Scientist: The target is a DUF1876 family protein from Actinomycetota, possibly a single domain of it: MEMDVKVDIHIWEDATDTVVRAELFLRGDHFETMGKARRNPEDRPVPVIGEEIAVARALGSLALQVMESANHKIQDFFEPA

The starting design is a 70-residue minibinder: EKYYSVILTSEEFFEILRLAYEILKGNYKAVKEFVELRKKLRKKYGSSPAAVIFVDVFGELVIDKYYKKQ

Co-folded model of the target and the binder:
Amino acid sequence: MEMDVKVDIHIWEDATDTVVRAELFLRGDHFETMGKARRNPEDRPVPVIGEEIAVARALGSLALQVMESANHKIQDFFEPA
Amino acid sequence: EKYYSVILTSEEFFEILRLAYEILKGNYKAVKEFVELRKKLRKKYGSSPAAVIFVDVFGELVIDKYYKKQ
Repeated sequence: MEMDVKVDIHIWEDATDTVVRAELFLRGDHFETMGKARRNPEDRPVPVIGEEIAVARALGSLALQVMESANHKIQDFFEPA
Repeated sequence: EKYYSVILTSEEFFEILRLAYEILKGNYKAVKEFVELRKKLRKKYGSSPAAVIFVDVFGELVIDKYYKKQ
């Protein structure tokens, strides 16, 4: 039987950064991650693009946390900086 | 400032993230699977936040990066 997954996504923006917090409840566990996107000085001032990148990074980190309950080394792949 | 609640089945959630991960690693086959999954999820969820956020926003970013690196 399939279980439902609810992901709560909170988005904050300032002049330079978009920060996203993704929260997931899975089988009674709580997972919470953050994704960030810095505006590239060469990019056009389009807030939607920064927002999308930050959301994607938050979701990617969340998935890695959930899948790597025993192995967190994979997390370095999404945060090279 | 903005808040979304996205509800998916666990299978859909993990499939989306797994395929996106494979695409970022350069697995060309995963791109086709992701496009098909996107169509199914859009049909299932319509304009809900799940379809918009996971399929449109996250999917566009992953596919766009793949095409640009080609």

How does it sit?

Colleague: Its first strand pairs with a target strand through backbone hydrogen bonds, while its first and third helices cover neighbouring hydrophobic residues, many on a long target helix. All structures and outcomes here are computed predictions, untested by experiment. Each round alters the incumbent, the best binder so far, and replacements carry forward only if the variant improves on it.

Scientist: Is predicted binding gained or reduced with Ser5Tyr, Val6Met and Phe13Ile?

Colleague: Reduced. In the incumbent, Ser5 hydrogen-bonds to target Asp8, Val6 pairs with target Val7, and Phe13 rests against target Val5, Val7 and Leu24. The variant can't be placed reliably, so the cause is unclear.

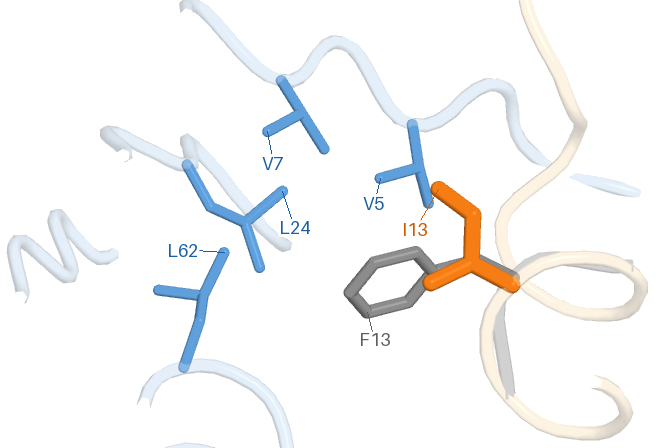
Phe13Ile overlaid on the earlier pose, old side chain gray and new orange, with target Val5, Val7 and Leu24 in blue. Only one of the repeated predictions is pictured each time, with dashes for its possible hydrogen bonds; a bond that most other predictions lack is treated as absent in the text.

Scientist: True or false: Glu1Ser, Tyr3His and Val57Ser would cost some predicted binding.

Colleague: False; it gains, and this becomes the incumbent. Ser1 lies against target Trp12, which glutamate only grazes. His3 keeps target His10 but loses Asp8. Ser57 trades target Glu52 for Val55 and Ala56. Smaller side chains may allow closer seating, though none earns individual credit.

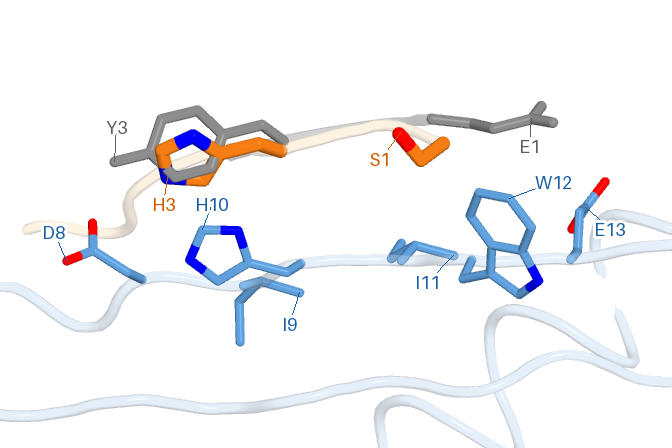
Tyr3His and Glu1Ser beside target Asp8, His10 and Trp12.

Scientist: Is the Phe13Thr, Arg18Trp, Ser57His variant predicted to bind worse than the incumbent?

Colleague: No, they're comparable, so the incumbent stays. Thr13 hardly reaches the hydrophobic patch phenylalanine covers, Trp18 meets target Met67 as arginine does, and His57 shifts to target Glu52. The contacts don't explain why the lost packing is tolerated.

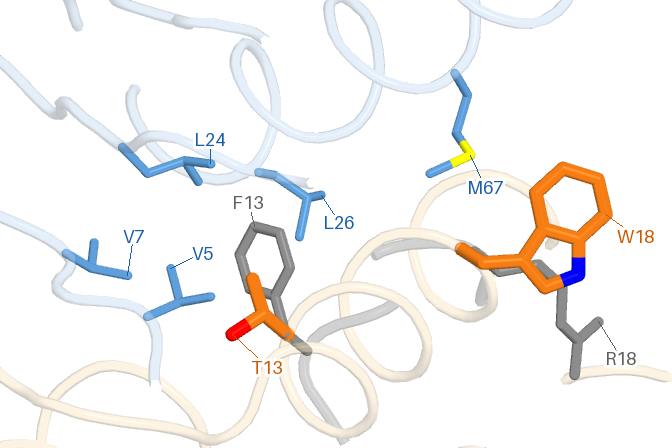
Phe13Thr and Arg18Trp with target Val5, Leu24 and Met67.

Scientist: Do Ile7Val and Leu8Arg raise or lower modelled binding?

Colleague: They lower it sharply, leaving no dependable pose. The incumbent's Ile7 lies across target Asp4 and Lys6, and its Leu8 pairs with target Val5. Arginine may bring charge into hydrophobic surroundings, but its effect isn't isolated.

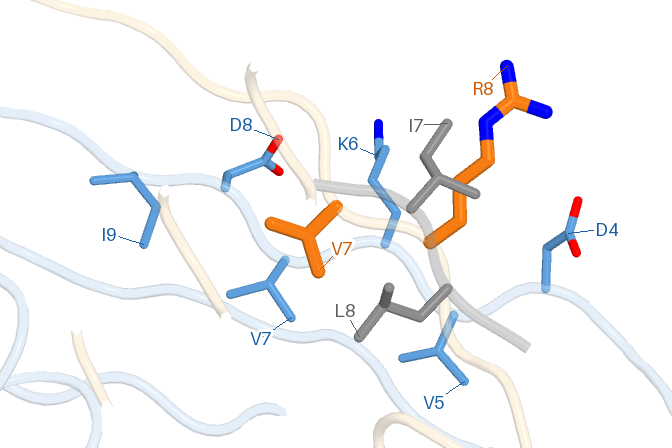
Leu8Arg and Ile7Val overlaid on the earlier pose, near target Asp4, Val5 and Lys6.

Scientist: True or false: Tyr4Leu, Tyr21Arg and Phe54Pro would weaken computed binding.

Colleague: True, greatly, and the pose becomes uncertain. In the incumbent, Tyr4 contacts target Ile9, Tyr21 covers target Leu64, Met67 and Glu68, and Phe54 bridges target Val7 and Leu59. Three aromatic rings disappear, and proline may also distort the third helix.

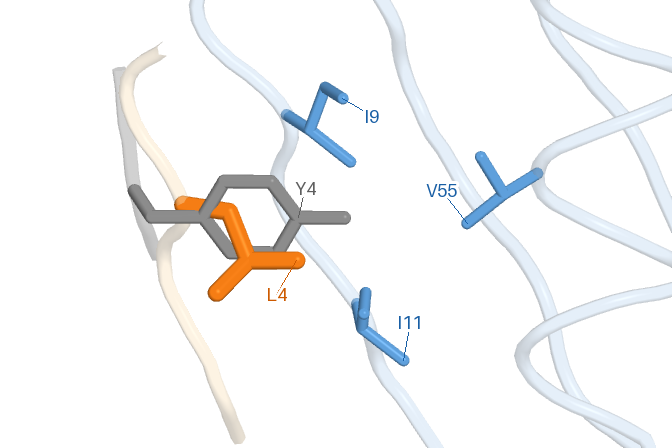
Tyr4Leu with target Ile9, Ile11 and Val55.

Scientist: Is expected binding worse with Val6Thr, Ser10Arg and Arg18Phe?

Colleague: Yes, far worse. The incumbent's Val6 and Ser10 make backbone hydrogen bonds to target Val7 and Met3, and its Arg18 touches target Met67. The replacements might disturb the strand pairing, but there is no trustworthy pose to check.

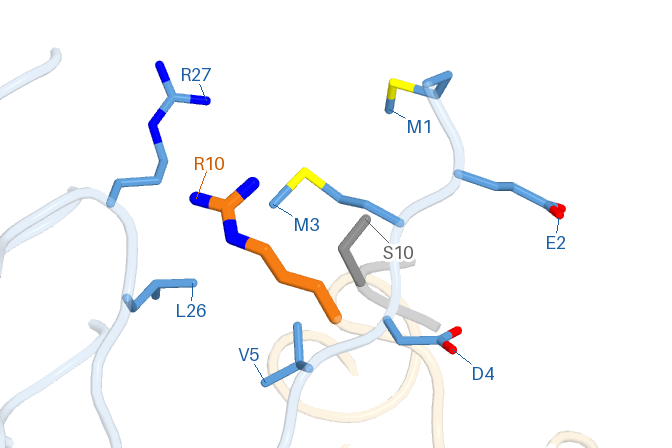
Ser10Arg overlaid on the earlier pose, near target Glu2, Met3 and Leu26.

Scientist: Is predicted binding gained or reduced with Arg18Met and Phe54His?

Colleague: Greatly reduced, with no clear placement. Methionine could plausibly keep arginine's contact with target Met67, whereas polar histidine probably suits target Val7 and Leu59 less well than phenylalanine. That is an inference, since both change together.

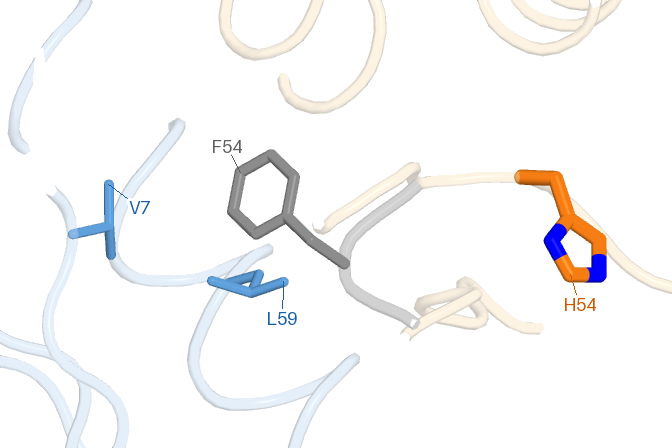
Phe54His overlaid on the earlier pose, beside target Val7 and Leu59.

Scientist: True or false: Leu17Ile and Leu61Ile would sacrifice some modelled binding.

Colleague: False; it gains, and both carry forward. Ile17 keeps target Ala63 and Val66 and adds Met67, while Ile61 stays on target Ala56. Isoleucine is similarly hydrophobic but branches nearer the backbone, so the gain may reflect shape.

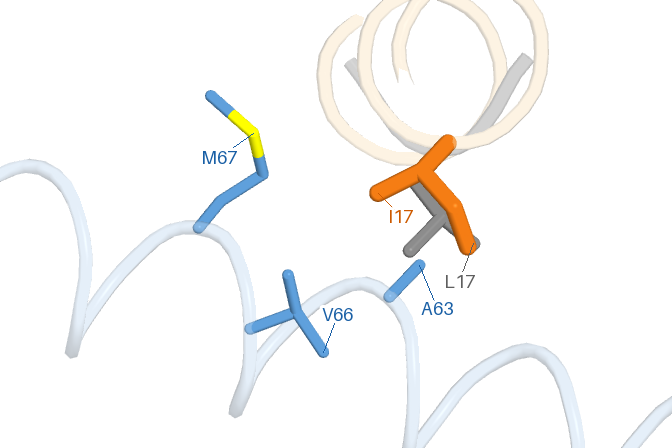
Leu17Ile with target Ala63, Val66 and Met67.

Scientist: Is the Phe58Leu, Glu60Val, Lys69Leu variant expected to bind worse?

Colleague: No, better, and it takes over. Leu58 retains target Leu59. Val60 removes a negative charge near target Glu52 and nestles against that residue, Ile53 and Ala56. Unlike the lysine, Leu69 settles on target Pro45, Val46 and Ile53, with a backbone hydrogen bond to Arg57. Less repulsion and more hydrophobic contact may both help.

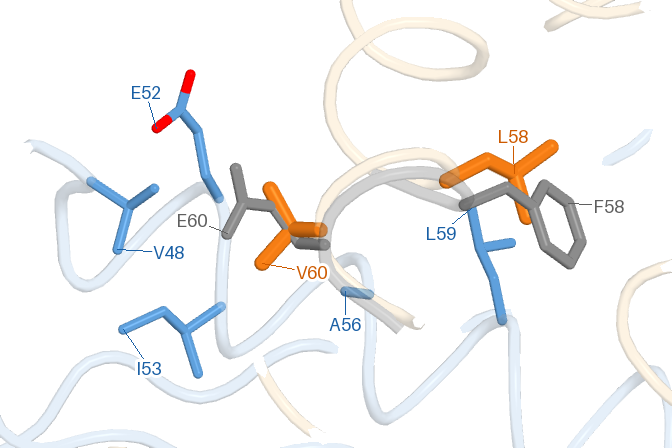
Glu60Val and Phe58Leu with target Glu52, Ile53, Ala56 and Leu59.

Scientist: Does computed binding rise or fall with Leu8Val, Phe54Asp and Gln70His?

Colleague: It falls steeply, and no convincing pose emerges. The incumbent's Leu8 and Gln70 bond to the backbones of target Val5 and Arg38, and its Phe54 touches target Leu59. Aspartate's charge beside that leucine is one plausible penalty.

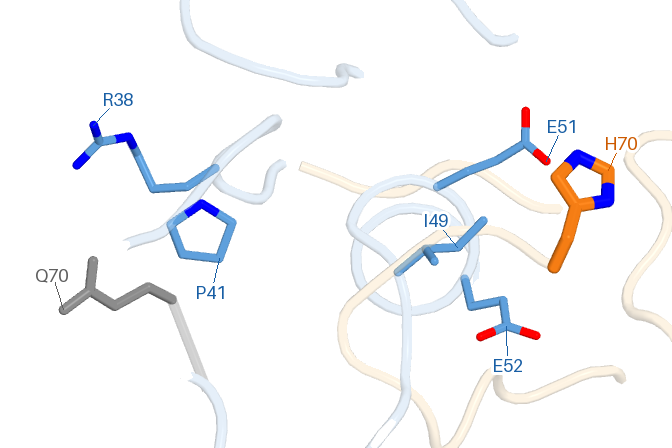
Gln70His overlaid on the earlier pose, near target Arg38 and Pro41.

Scientist: True or false: Ile17Leu, Ser57Val and Val60Gln would cost predicted binding.

Colleague: True, a lot. Leu17 adds target Val66 and Val57 adds target Ala56, but Gln60 gives up valine's hold on target Glu52, Ile53 and Ala56. Losing that compact hydrophobic contact may outweigh the additions.

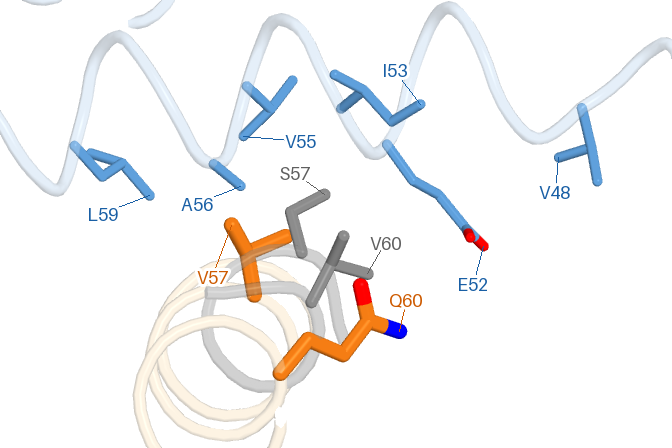
Ser57Val and Val60Gln with target Glu52, Ile53, Val55 and Ala56.

Scientist: Is modelled binding worse with Tyr4Met, Val6Ala and Arg18His?

Colleague: Yes, much worse, without a reliable pose. The incumbent's Tyr4 and Val6 pair with target Ile9 and Val7, and its Arg18 meets target Met67. Tyrosine and valine favor strands, so replacing them may loosen even backbone pairing.

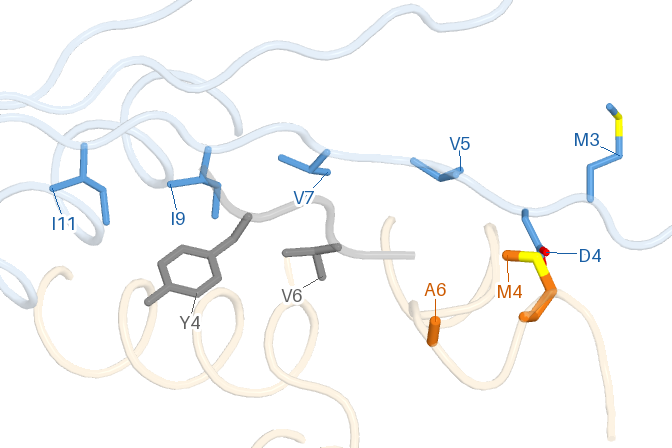
Tyr4Met and Val6Ala overlaid on the earlier pose, along target Val7, Ile9 and Ile11.

Scientist: Is expected binding gained or reduced with Leu24Ser, Lys25Asp and Ser57Met?

Colleague: Heavily reduced. The binder's Ser24 loses leucine's contacts with target Gly60 and Leu64. Asp25 loses lysine's light touch on target Leu64 and Glu68, and may repel the latter. Met57 spreads from target Val55 onto Glu52, Ala56 and Leu59, so extra contact alone is no guarantee.

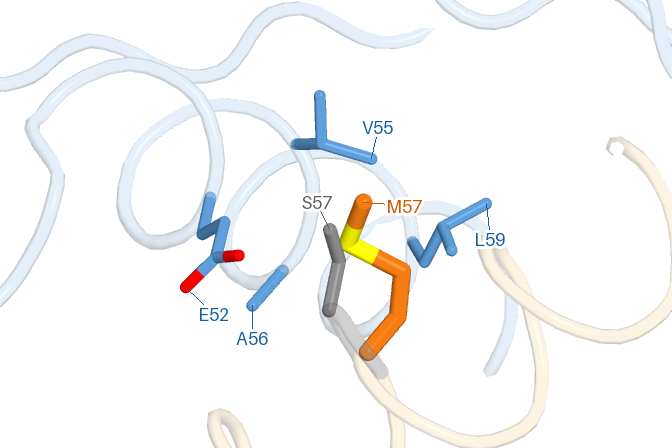
Ser57Met with target Glu52, Val55, Ala56 and Leu59.

Scientist: True or false: Ser10Gly, Ile53Leu and Asp56Glu would weaken predicted binding.

Colleague: False; it improves, making a new incumbent. Gly10 preserves the backbone bond to target Met3. From previously unengaged positions, Leu53 reaches target Glu51 and Glu56 brushes target Glu52. The binder's Ser57 also gains a hydrogen bond to that glutamate's backbone, suggesting a better-seated third helix.

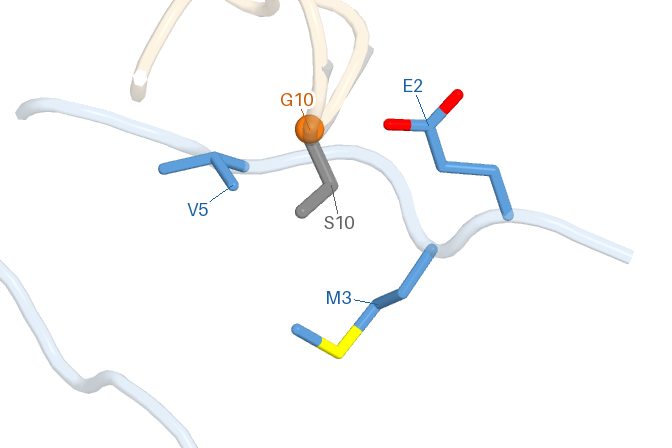
Ser10Gly with target Glu2, Met3 and Val5.

Scientist: Is the Phe13Trp, Asp64Pro, Leu69Ile variant computed to bind worse?

Colleague: Yes, worse. Trp13 trades target Leu24 for Leu59 and hydrogen-bonds to the backbone of target Val5. However, Pro64 loses a salt bridge to target Arg57, and Ile69 leaves target Pro45, Val46 and Ile53. Proline may unsettle the helix and the tail beyond it.

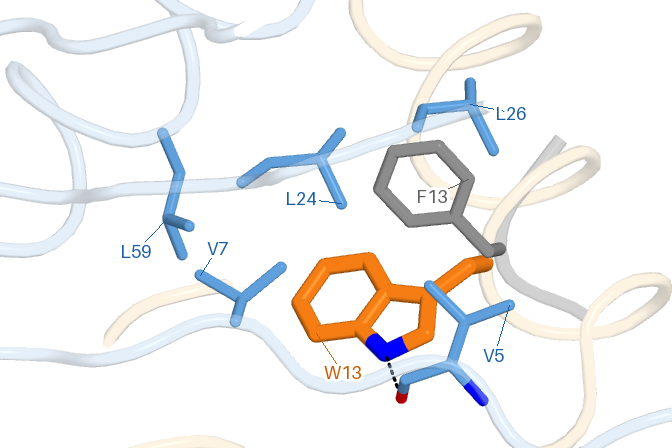
Phe13Trp with target Val5, Val7, Leu24 and Leu59.

Scientist: Do Ser5Thr, Leu53Val and Leu69Tyr increase or reduce modelled binding?

Colleague: They reduce it. Thr5 keeps serine's hydrogen bond to target Asp8, but Val53 loses target Glu51 and Tyr69 makes no lasting contact. Valine may be too short, and tyrosine a poor fit for leucine's patch.

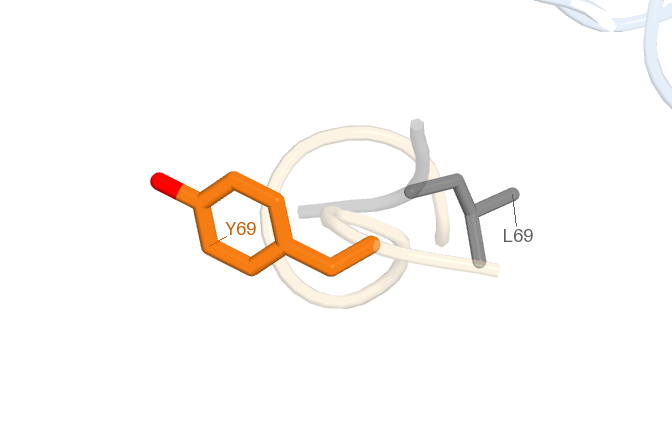
Leu69Tyr, with the old binder overlaid on the new pose and no target residue near enough to draw.

Scientist: True or false: Ser5Asn, Phe14Tyr and Ser57Arg would cost expected binding.

Colleague: True, a great deal. Asn5 preserves serine's contacts, but Tyr14 moves from target Leu26 to Met67. The binder's Arg57 loses serine's bond to the backbone of target Glu52, and its Val60 slips off target Glu52 and Ile53. The long arginine may displace the third helix.

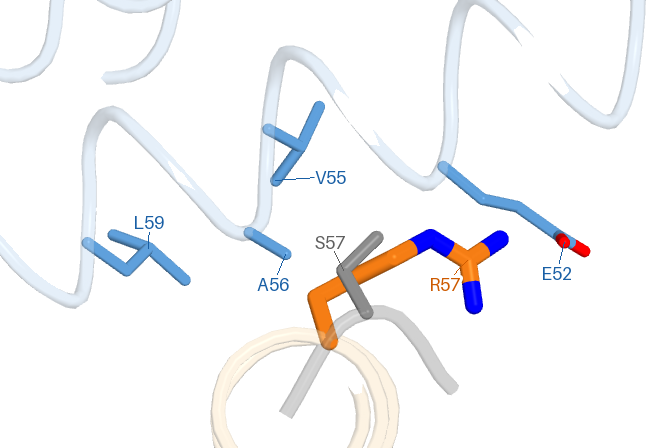
Ser57Arg with target Glu52, Val55, Ala56 and Leu59.

Scientist: Is predicted binding worse with Ser1Ile, Val6Glu and Glu11Asn?

Colleague: Yes, far worse, and placement is uncertain. The incumbent's Ser1 touches target Trp12 and its Val6 pairs with target Val7. Asn11 should relieve repulsion from target Glu2, but Glu6 may put charge against a hydrophobic surface.

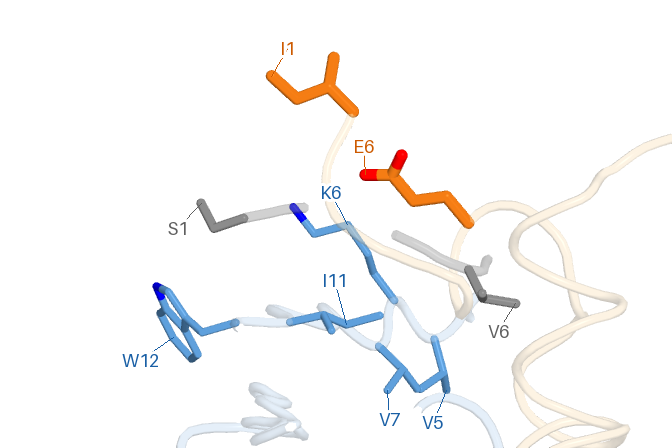
Val6Glu and Ser1Ile overlaid on the earlier pose, near target Val7 and Trp12.

Scientist: Which design comes out best overall?

Colleague: The one combining Glu1Ser, Tyr3His, Ser10Gly, Leu17Ile, Ile53Leu, Asp56Glu, Val57Ser, Phe58Leu, Glu60Val, Leu61Ile and Lys69Leu. It has a confidently modelled interface and is predicted to bind far better than the start: SKHYSVILTGEEFFEIIRLAYEILKGNYKAVKEFVELRKKLRKKYGSSPAAVLFVESLGVIVIDKYYKLQ

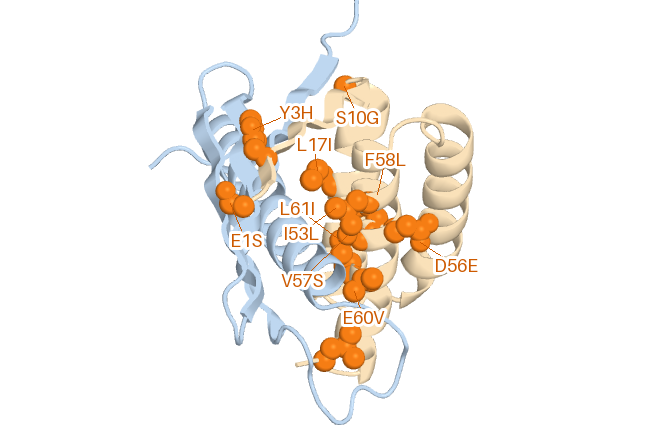
The final complex, target pale blue and binder pale orange, with side chains that differ from the start as orange spheres.

Scientist: What does this target want from a binder?

Colleague: The predictions favor a strand paired along target Met3 to Ile11, retaining the binder's Tyr4, Val6 and Leu8. They also favor hydrophobic side chains along the target helix: binder Ile17, Leu24, Phe54, Val60 and Ile61. Toward the tail, they favor Asp64 opposite target Arg57, and Leu69 on target Pro45, Val46 and Ile53.

Serine at binder position 57 offers a hydrogen bond, although histidine appears in a comparable variant, as does threonine in place of Phe13. The predictions argue against disturbing the strand, putting polar residues or proline at binder position 54, or placing glutamate or glutamine at 60 beside target Glu52. Because the replacements come in groups, each preference remains an inference.